# An antibody Fv against an HxlR-type helix-turn-helix protein

The starting design is an antibody Fv that lies across helices, strands and a lysine-rich loop of an HTH hxlR-type domain-containing protein from unclassified Candidatus Micrarchaeota.

Target sequence: MLGNNKWRLLQEISRLYVPDILEALQNKPMRFTDLKKICKSQKTLTQRLHSLEDCGMVTTEVHKEKKQKVTVLYTLTQKGKSAIEIAQNVTKLS

Starting Fv: VH: QVQLQETGGGLVQPGGSMKISCVTSGFSFKYYALSWVRQSPGKGLEWVAEIYTKKLGRTTYYAPSVKGRFTVSRDDSQNMVYLQMNNLRAEDTGIYYCAQLDIDLGELPYWGQGTTVTVSS VL: DIVLTQTPLTLPVSPGQRATISCRASQSLLRHDENYLNWYQQKPGQPPKLLVHAASELQSGVPARFSGSGSGTDFTLTIHPVEPEDFATYYCQQEFEEPSTFGGGTKLEIK

Folding the sequences together gives this model.
Amino acid sequence: MLGNNKWRLLQEISRLYVPDILEALQNKPMRFTDLKKICKSQKTLTQRLHSLEDCGMVTTEVHKEKKQKVTVLYTLTQKGKSAIEIAQNVTKLS
Amino acid sequence: QVQLQETGGGLVQPGGSMKISCVTSGFSFKYYALSWVRQSPGKGLEWVAEIYTKKLGRTTYYAPSVKGRFTVSRDDSQNMVYLQMNNLRAEDTGIYYCAQLDIDLGELPYWGQGTTVTVSS
Amino acid sequence: DIVLTQTPLTLPVSPGQRATISCRASQSLLRHDENYLNWYQQKPGQPPKLLVHAASELQSGVPARFSGSGSGTDFTLTIHPVEPEDFATYYCQQEFEEPSTFGGGTKLEIK
Repeated sequence: MLGNNKWRLLQEISRLYVPDILEALQNKPMRFTDLKKICKSQKTLTQRLHSLEDCGMVTTEVHKEKKQKVTVLYTLTQKGKSAIEIAQNVTKLS
Repeated sequence: QVQLQETGGGLVQPGGSMKISCVTSGFSFKYYALSWVRQSPGKGLEWVAEIYTKKLGRTTYYAPSVKGRFTVSRDDSQNMVYLQMNNLRAEDTGIYYCAQLDIDLGELPYWGQGTTVTVSS
Repeated sequence: DIVLTQTPLTLPVSPGQRATISCRASQSLLRHDENYLNWYQQKPGQPPKLLVHAASELQSGVPARFSGSGSGTDFTLTIHPVEPEDFATYYCQQEFEEPSTFGGGTKLEIK
């Protein structure tokens, strides 16, 4: 489990699927089912999204139109946007 | 292990009030909405009410048959959900289940054992 | 409100046979390539248990002999082969719009 050390955000960014999830959210807000195309395990995706919300990189928007059931969209916070930019810069070093 | 347990059911007269509770464990309560679903021999399974997470404003939604009479609430510090039922009618009789609502997937993956509410003279 | 009509009401089958349960919605449950239709199993004295999400996606731990199919207004739950533990009542549920609604149930009985 990642703890409250100074490297926590870097550790979160480097977890399997997280860079790809953040990159997808950089393009647009997405539903959980959209993100399942990146991380096919529901359990793992849930765990990743909860962790990203807890560390402040991702948040949710609620959409409800008329009688439709609520749709939850995941979006990047400003912190999340900064985090993916850092990760993308790291990939340029190779 | 995910667990949900309802309590507080019993016999009540028409026009009366009752509050039922659901205690939960084994999952991170703050991430999940909760739903109340009831079951009766005459009507089968019927969605009653749901309450969303603190992050989503603890927004509540009600079936038309109970709107104005029932109030759902949650206590995140105790991992509990409540249903206050006022002005009860005979048609409110049934087994009341508390269930985890996964709003990302639109499903009820875990249910409690239910508590029976009987509205009768 | 969306009405879900299940047929048959009672389905007698023998273990080893195929069971086919129908759910018909009063309007399409399809939005953005997803069908908002779930299937639950309920045994006497127990709460419903989720089997299938999004018409065809099996819940973790559900045996492969269960399958869901269909789209739009017509959905099917298939059990093949039927095992003794599968005798129960099966419900469909829509999460397409408020209020969420359930079908009337199909009781799978030993023949």

Heavy- and light-chain residues are marked HC and LC and numbered sequentially along each chain; unmarked residues are the target's. CDR-H1 meets the helix bearing H50 and D54, CDR-H2 rests on V62 and V70, and CDR-H3 reaches F32, Q42 and Y74. CDR-L3 follows the loop from K64 to K69, while CDR-L1 touches R31, T33 and Q68.

All structures and outcomes here are computed, and no affinity has been measured. Each candidate is compared with its parent, the best design up to that point.

## The lysine-rich loop and the F32 patch

The first candidate carries LC E98Y in CDR-L3, where the glutamate forms a salt bridge with K64 and a backbone hydrogen bond with K67. The substitution is computed to be favorable, and this becomes the parent. The tyrosine keeps the backbone bond and lies against K64, Q68 and K69. Lysine has a long hydrocarbon stem, and covering such stems with a ring may be worth more than an exposed ion pair.

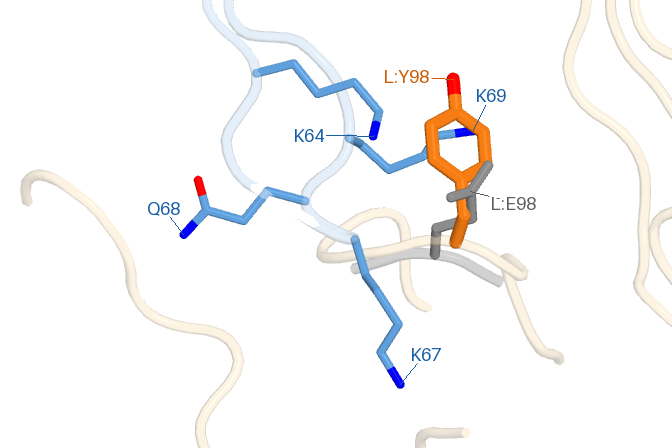
LC E98Y beside K64, K67, Q68 and K69, with the old side chain gray, the new one orange and target residues blue. Each close-up shows one of several predicted models, with close polar atoms joined by dashes; the description keeps to bonds found in a majority of the models.

Next, HC L105F replaces a leucine that sits on F32 and Q42, and LC R31L an arginine lying against Q68. This candidate is expected to be a much weaker binder. The phenylalanine adds T33 and the new leucine still meets Q68, but LC E34 loses its salt bridge to the target's R31 and LC Y98 leaves Q68. Either the bulkier ring or the missing arginine could be disturbing the light chain's fit.

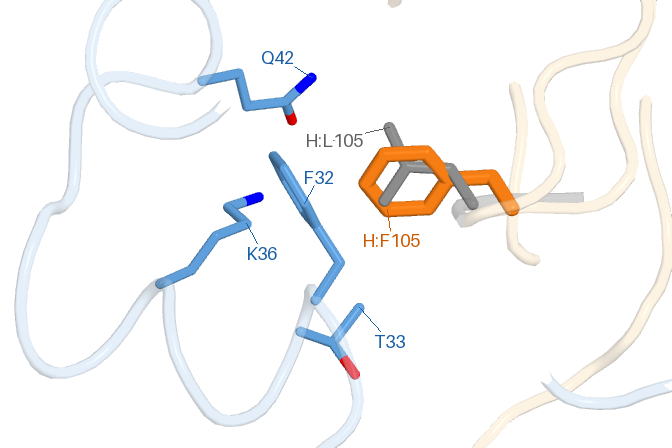
HC L105F with F32, T33, K36 and Q42.

LC Y36S shortens a residue that grazes the target's R31, while LC Y98P removes the ring from the loop. Together they are computed to be strongly unfavorable. The serine only brushes K69, the proline retains just Q68, and LC E34 loses its hydrogen bond to T33. Proline has no amide hydrogen and restricts the backbone, which plausibly explains the vanished bond to K67.

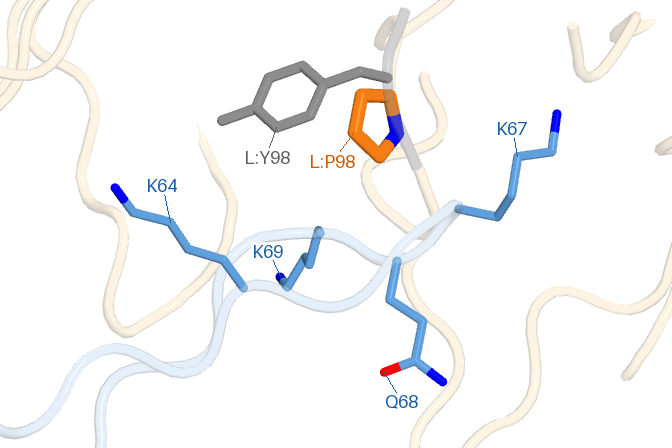
LC Y98P with the loop residues K64, K67, Q68 and K69.

Another candidate combines HC Y32F, on H50, with LC F96W, whose backbone bonds to K69, and LC Y98S. The expected result is a weaker binder. The H50 contact and both backbone bonds survive, and the tryptophan reaches Q68, but the serine covers none of the loop. That lost packing is a likely cost, although it is not isolated here.

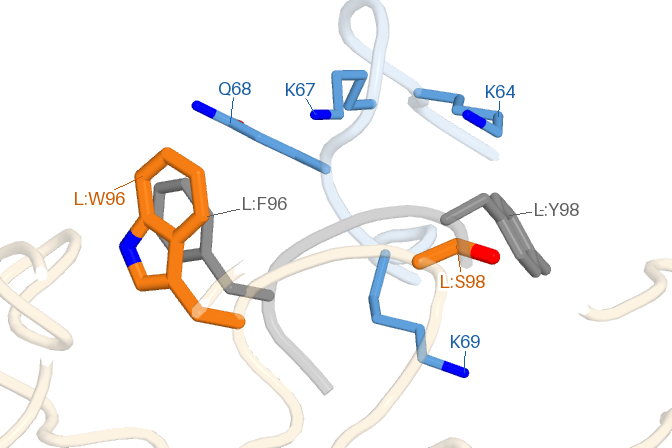
LC Y98S and LC F96W near K64, K67, Q68 and K69.

LC E95 forms a salt bridge with K69, and LC S100 lightly touches the same lysine. Substituting LC E95R and LC S100E along with LC Y98L is computed to be unfavorable. Neither new charged residue holds a steady target contact, and the leucine shifts to Q68. K69 also loses its bonds to HC E50 and LC F96, suggesting that a positive charge unsettles its acidic site.

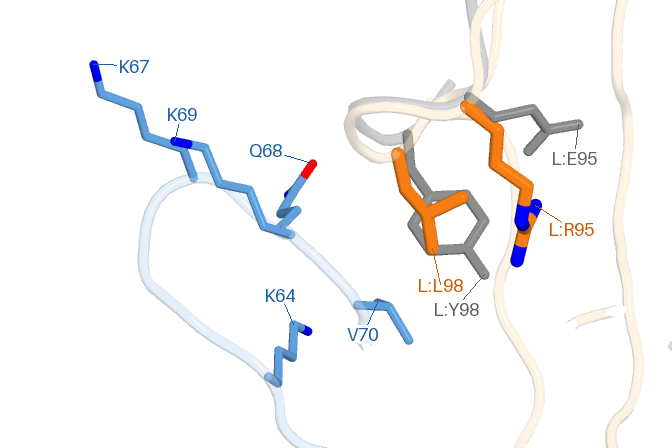
LC Y98L and LC E95R alongside the K64 to V70 stretch.

## The H50 helix, CDR-L3 and the strand surface

In CDR-H1, HC Y31F removes the hydroxyl from a ring that rests on H50 and D54 and hydrogen-bonds to D54. The computed effect is neutral, so the parent stays. Phenylalanine keeps both packing contacts and adds E53, so the ring appears to matter more than the hydrogen bond.

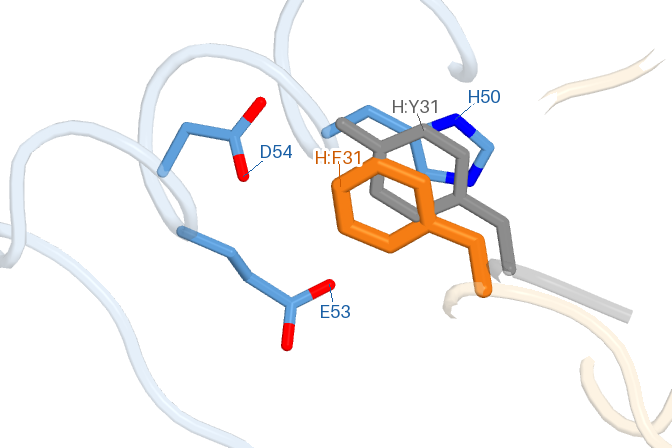
HC Y31F against H50, E53 and D54.

LC N35Q alters a residue with no steady target contact, LC E95Q neutralizes a partner of K69, and LC Y98E returns the loop-covering tyrosine to glutamate. A much weaker binder is expected. LC Q35 stays clear of the target, LC Q95 hardly reaches K69, and the glutamate meets K67 and K69 without regaining its K64 salt bridge. Losing the ring and the ion pair together probably loosens the hold on the loop.

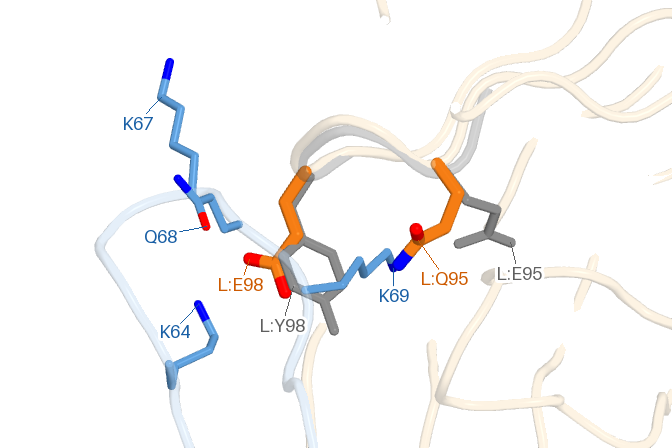
LC Y98E and LC E95Q near K64, K67, Q68 and K69, with the old binder laid onto the new pose.

HC D104 lies on F32 and Y74 and hydrogen-bonds to Y74. HC D104V comes with LC H53D, at a framework position grazing K36 and Q42, and LC E97W, which replaces a salt-bridge partner of K67. The set is computed to be strongly unfavorable. Valine contacts F32, V72 and Y74, tryptophan covers K67 and Q68, and the new aspartate skims Q42. The added packing apparently cannot make up for the lost polar bonds.

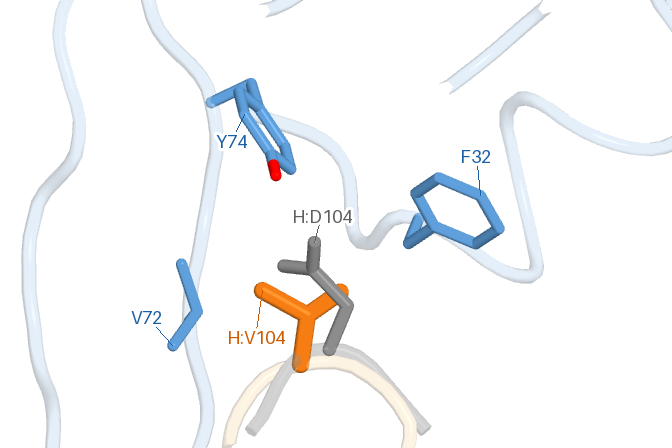
HC D104V among F32, V72 and Y74.

HC D104S then changes that same Y74-bonded aspartate on its own. Binding is expected to be about the same, and the parent is retained. Serine preserves the F32 contact and the hydrogen bond, so a small polar group seems sufficient, without the charge.

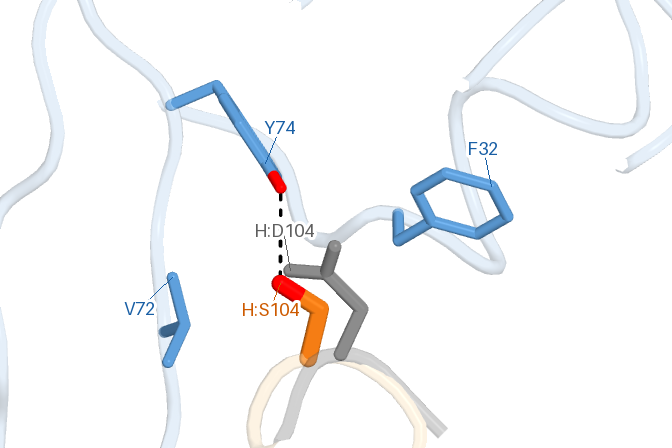
HC D104S beside F32, V72 and Y74.

HC Y31F and HC D104S now appear together with HC L56M, at a CDR-H2 leucine resting on V62. This candidate is expected to be a stronger binder, and all three substitutions are carried forward. The phenylalanine and serine behave as before, methionine stays on V62, and HC E107 gains a hydrogen bond to Q42. Since the other two were neutral singly, the flexible methionine may be responsible, but so may the combination.

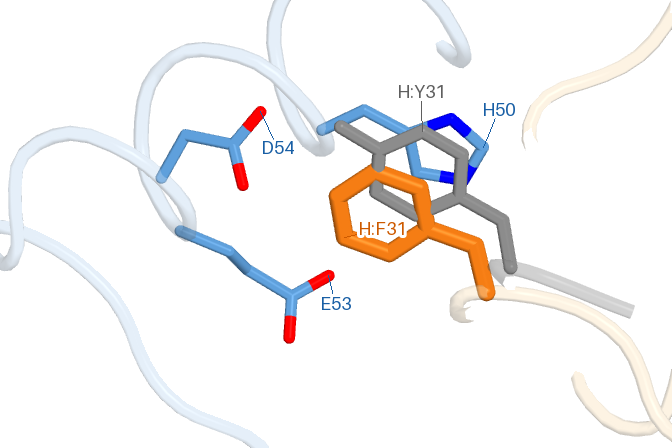
HC Y31F on the helix bearing H50, E53 and D54.

## CDR-H1, CDR-H3 and their light-chain neighbors

HC F31R replaces the ring on H50, E53 and D54, and HC E107L removes the side chain bonded to Q42. The pair is computed to be unfavorable. Arginine forms salt bridges with both acids, but HC K30 loses its own to D54, and the leucine finds no steady partner. The arginine may largely be displacing an existing interaction.

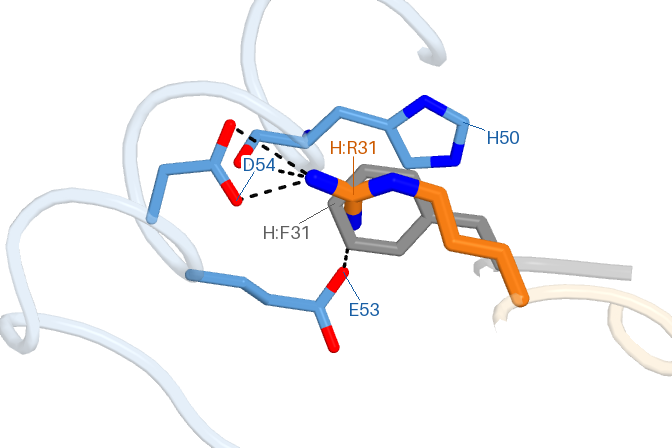
HC F31R facing H50, E53 and D54.

HC L101F and HC G106L enlarge two CDR-H3 residues that have no steady contact with the target. They are computed to be favorable, giving a new parent. The leucine settles against K69 and the phenylalanine just reaches it. Together they probably fill space around the lysine's stem while leaving its salt bridges intact.

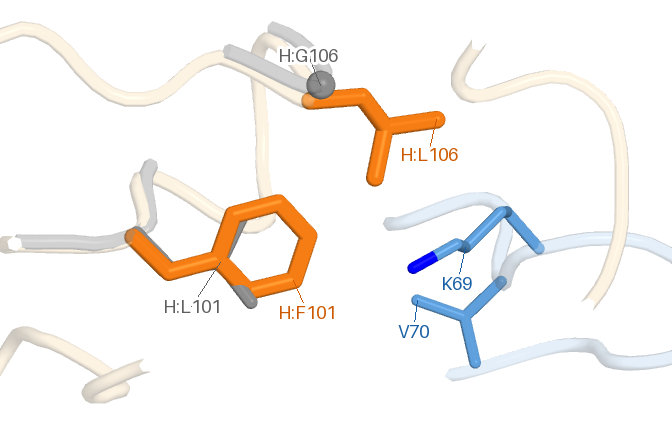
HC G106L and HC L101F near K69 and V70.

HC L105F returns at the F32 and Q42 contact, this time with LC R31N, replacing an arginine that lies on Q68 and now bonds to the K69 backbone. The candidate is expected to be a far weaker binder. The ring gains no new partner, asparagine only skims Q68, and the contacts of LC E34 with T33 and LC Y98 with K64 disappear. Asparagine may be too short, but both candidates with HC L105F also lack the arginine, so the causes cannot be separated.

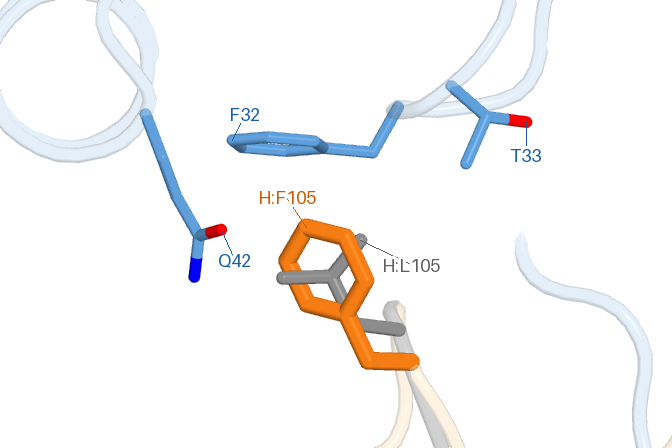
HC L105F next to F32, T33 and Q42.

HC F31R again replaces the ring on the helix, now alongside LC S100A at the fringe of K69. This is computed to be strongly unfavorable. Alanine grazes K69 much as serine did, while arginine again pairs with E53 and D54 as HC K30 loses its salt bridge. LC E57 also parts from K36. The repeated pattern suggests that adjacent positive charges compete for D54.

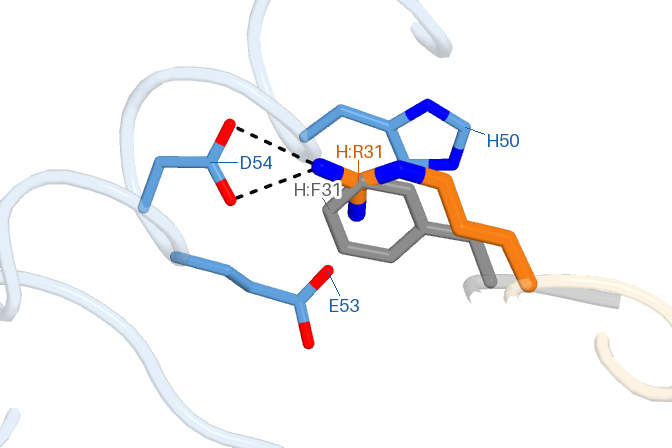
HC F31R with the helix residues H50, E53 and D54.

## The loop and the rim of the interface

HC A33G trims a residue with no steady target contact, and LC Y98F takes the hydroxyl off the ring lying on K64 and K69. A stronger binder is expected, and both pass into the parent. Phenylalanine keeps those contacts and the K67 backbone bond and recovers Q68, while glycine remains out of contact. The ring may seat better, or glycine may relax CDR-H1; neither substitution is tested alone.

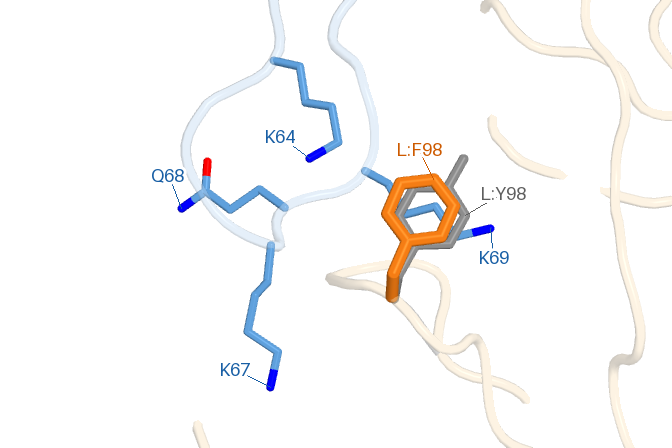
LC Y98F against K64, K67, Q68 and K69.

LC Q59N shortens a CDR-L2 residue that only just reaches Q42. It is computed to make little difference and is not kept. The asparagine loses that touch, which presumably contributed little.

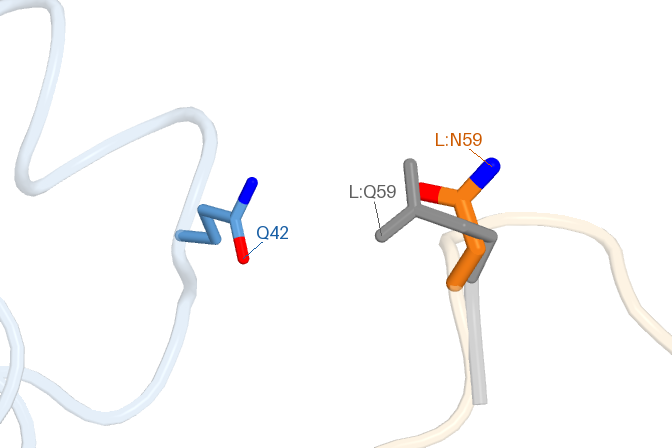
LC Q59N near Q42.

HC D102N, at a position without steady target contact, is combined with LC F96Y, backbone-bonded to K69, and LC F98H, at the ring covering the loop. Expected binding is essentially unchanged, so the parent stands. Asparagine brushes Q42, and histidine keeps K67 and K69 but gives up K64 and Q68. A new hydrogen bond from the tyrosine to Q68 may offset that loss.

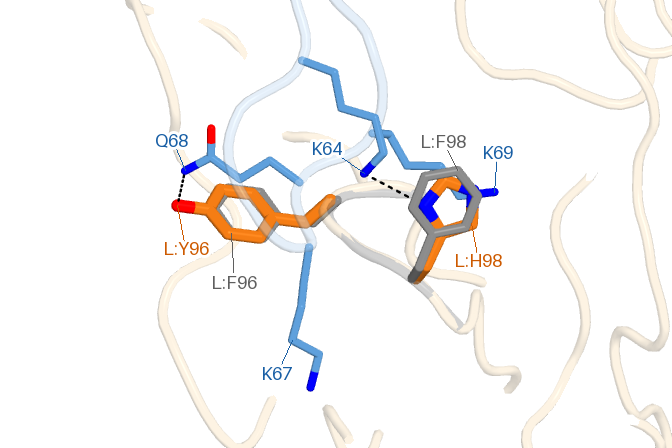
LC F98H and LC F96Y beside K64, K67, Q68 and K69.

LC S100G removes a side chain in marginal contact with K69. The computed outcome is neutral, and the serine stays. Glycine grazes K69 too, so the hydroxyl seems dispensable.

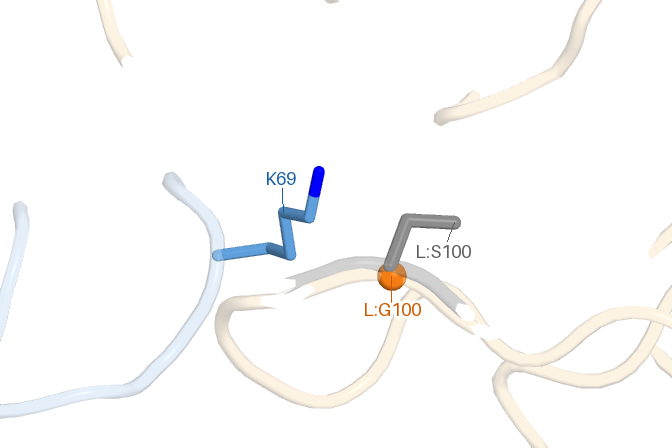
LC S100G near K69.

## The whole interface

The best design is the candidate that introduced HC A33G and LC Y98F. Relative to the start, it carries HC Y31F, A33G, L56M, L101F, D104S and G106L, plus LC E98F. Its modelled interface is confident, and it is expected to be a much stronger binder than the starting Fv.

Final Fv: VH: QVQLQETGGGLVQPGGSMKISCVTSGFSFKFYGLSWVRQSPGKGLEWVAEIYTKKMGRTTYYAPSVKGRFTVSRDDSQNMVYLQMNNLRAEDTGIYYCAQFDISLLELPYWGQGTTVTVSS VL: DIVLTQTPLTLPVSPGQRATISCRASQSLLRHDENYLNWYQQKPGQPPKLLVHAASELQSGVPARFSGSGSGTDFTLTIHPVEPEDFATYYCQQEFEFPSTFGGGTKLEIK

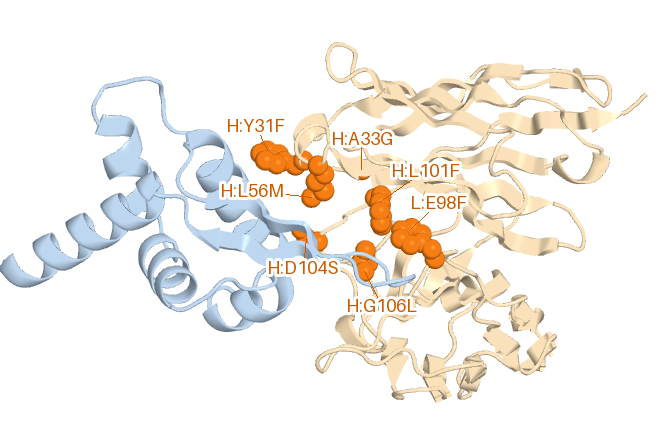
The final complex, with the target pale blue, the binder pale orange and side chains that differ from the start as orange spheres.

The predictions favor enclosing the lysine-rich loop with both charge and packing: acids at HC 50 and LC 95 for K69, hydrophobic bulk at HC 101 and 106, an aromatic ring at LC 98, and backbone bonds from CDR-L3. On the helix they favor a ring at HC 31, with HC K30 paired to D54. The strands suit aliphatic side chains at HC 56 and 103 and a small hydrogen-bonding residue at HC 104 for Y74.

They also favor keeping HC L105, HC E107, LC R31 and LC E97, though each was only replaced in combination. With the same caveat, they argue against arginine at HC 31, valine at HC 104, loss of the acid at LC 95, and proline or other nonaromatic residues at LC 98.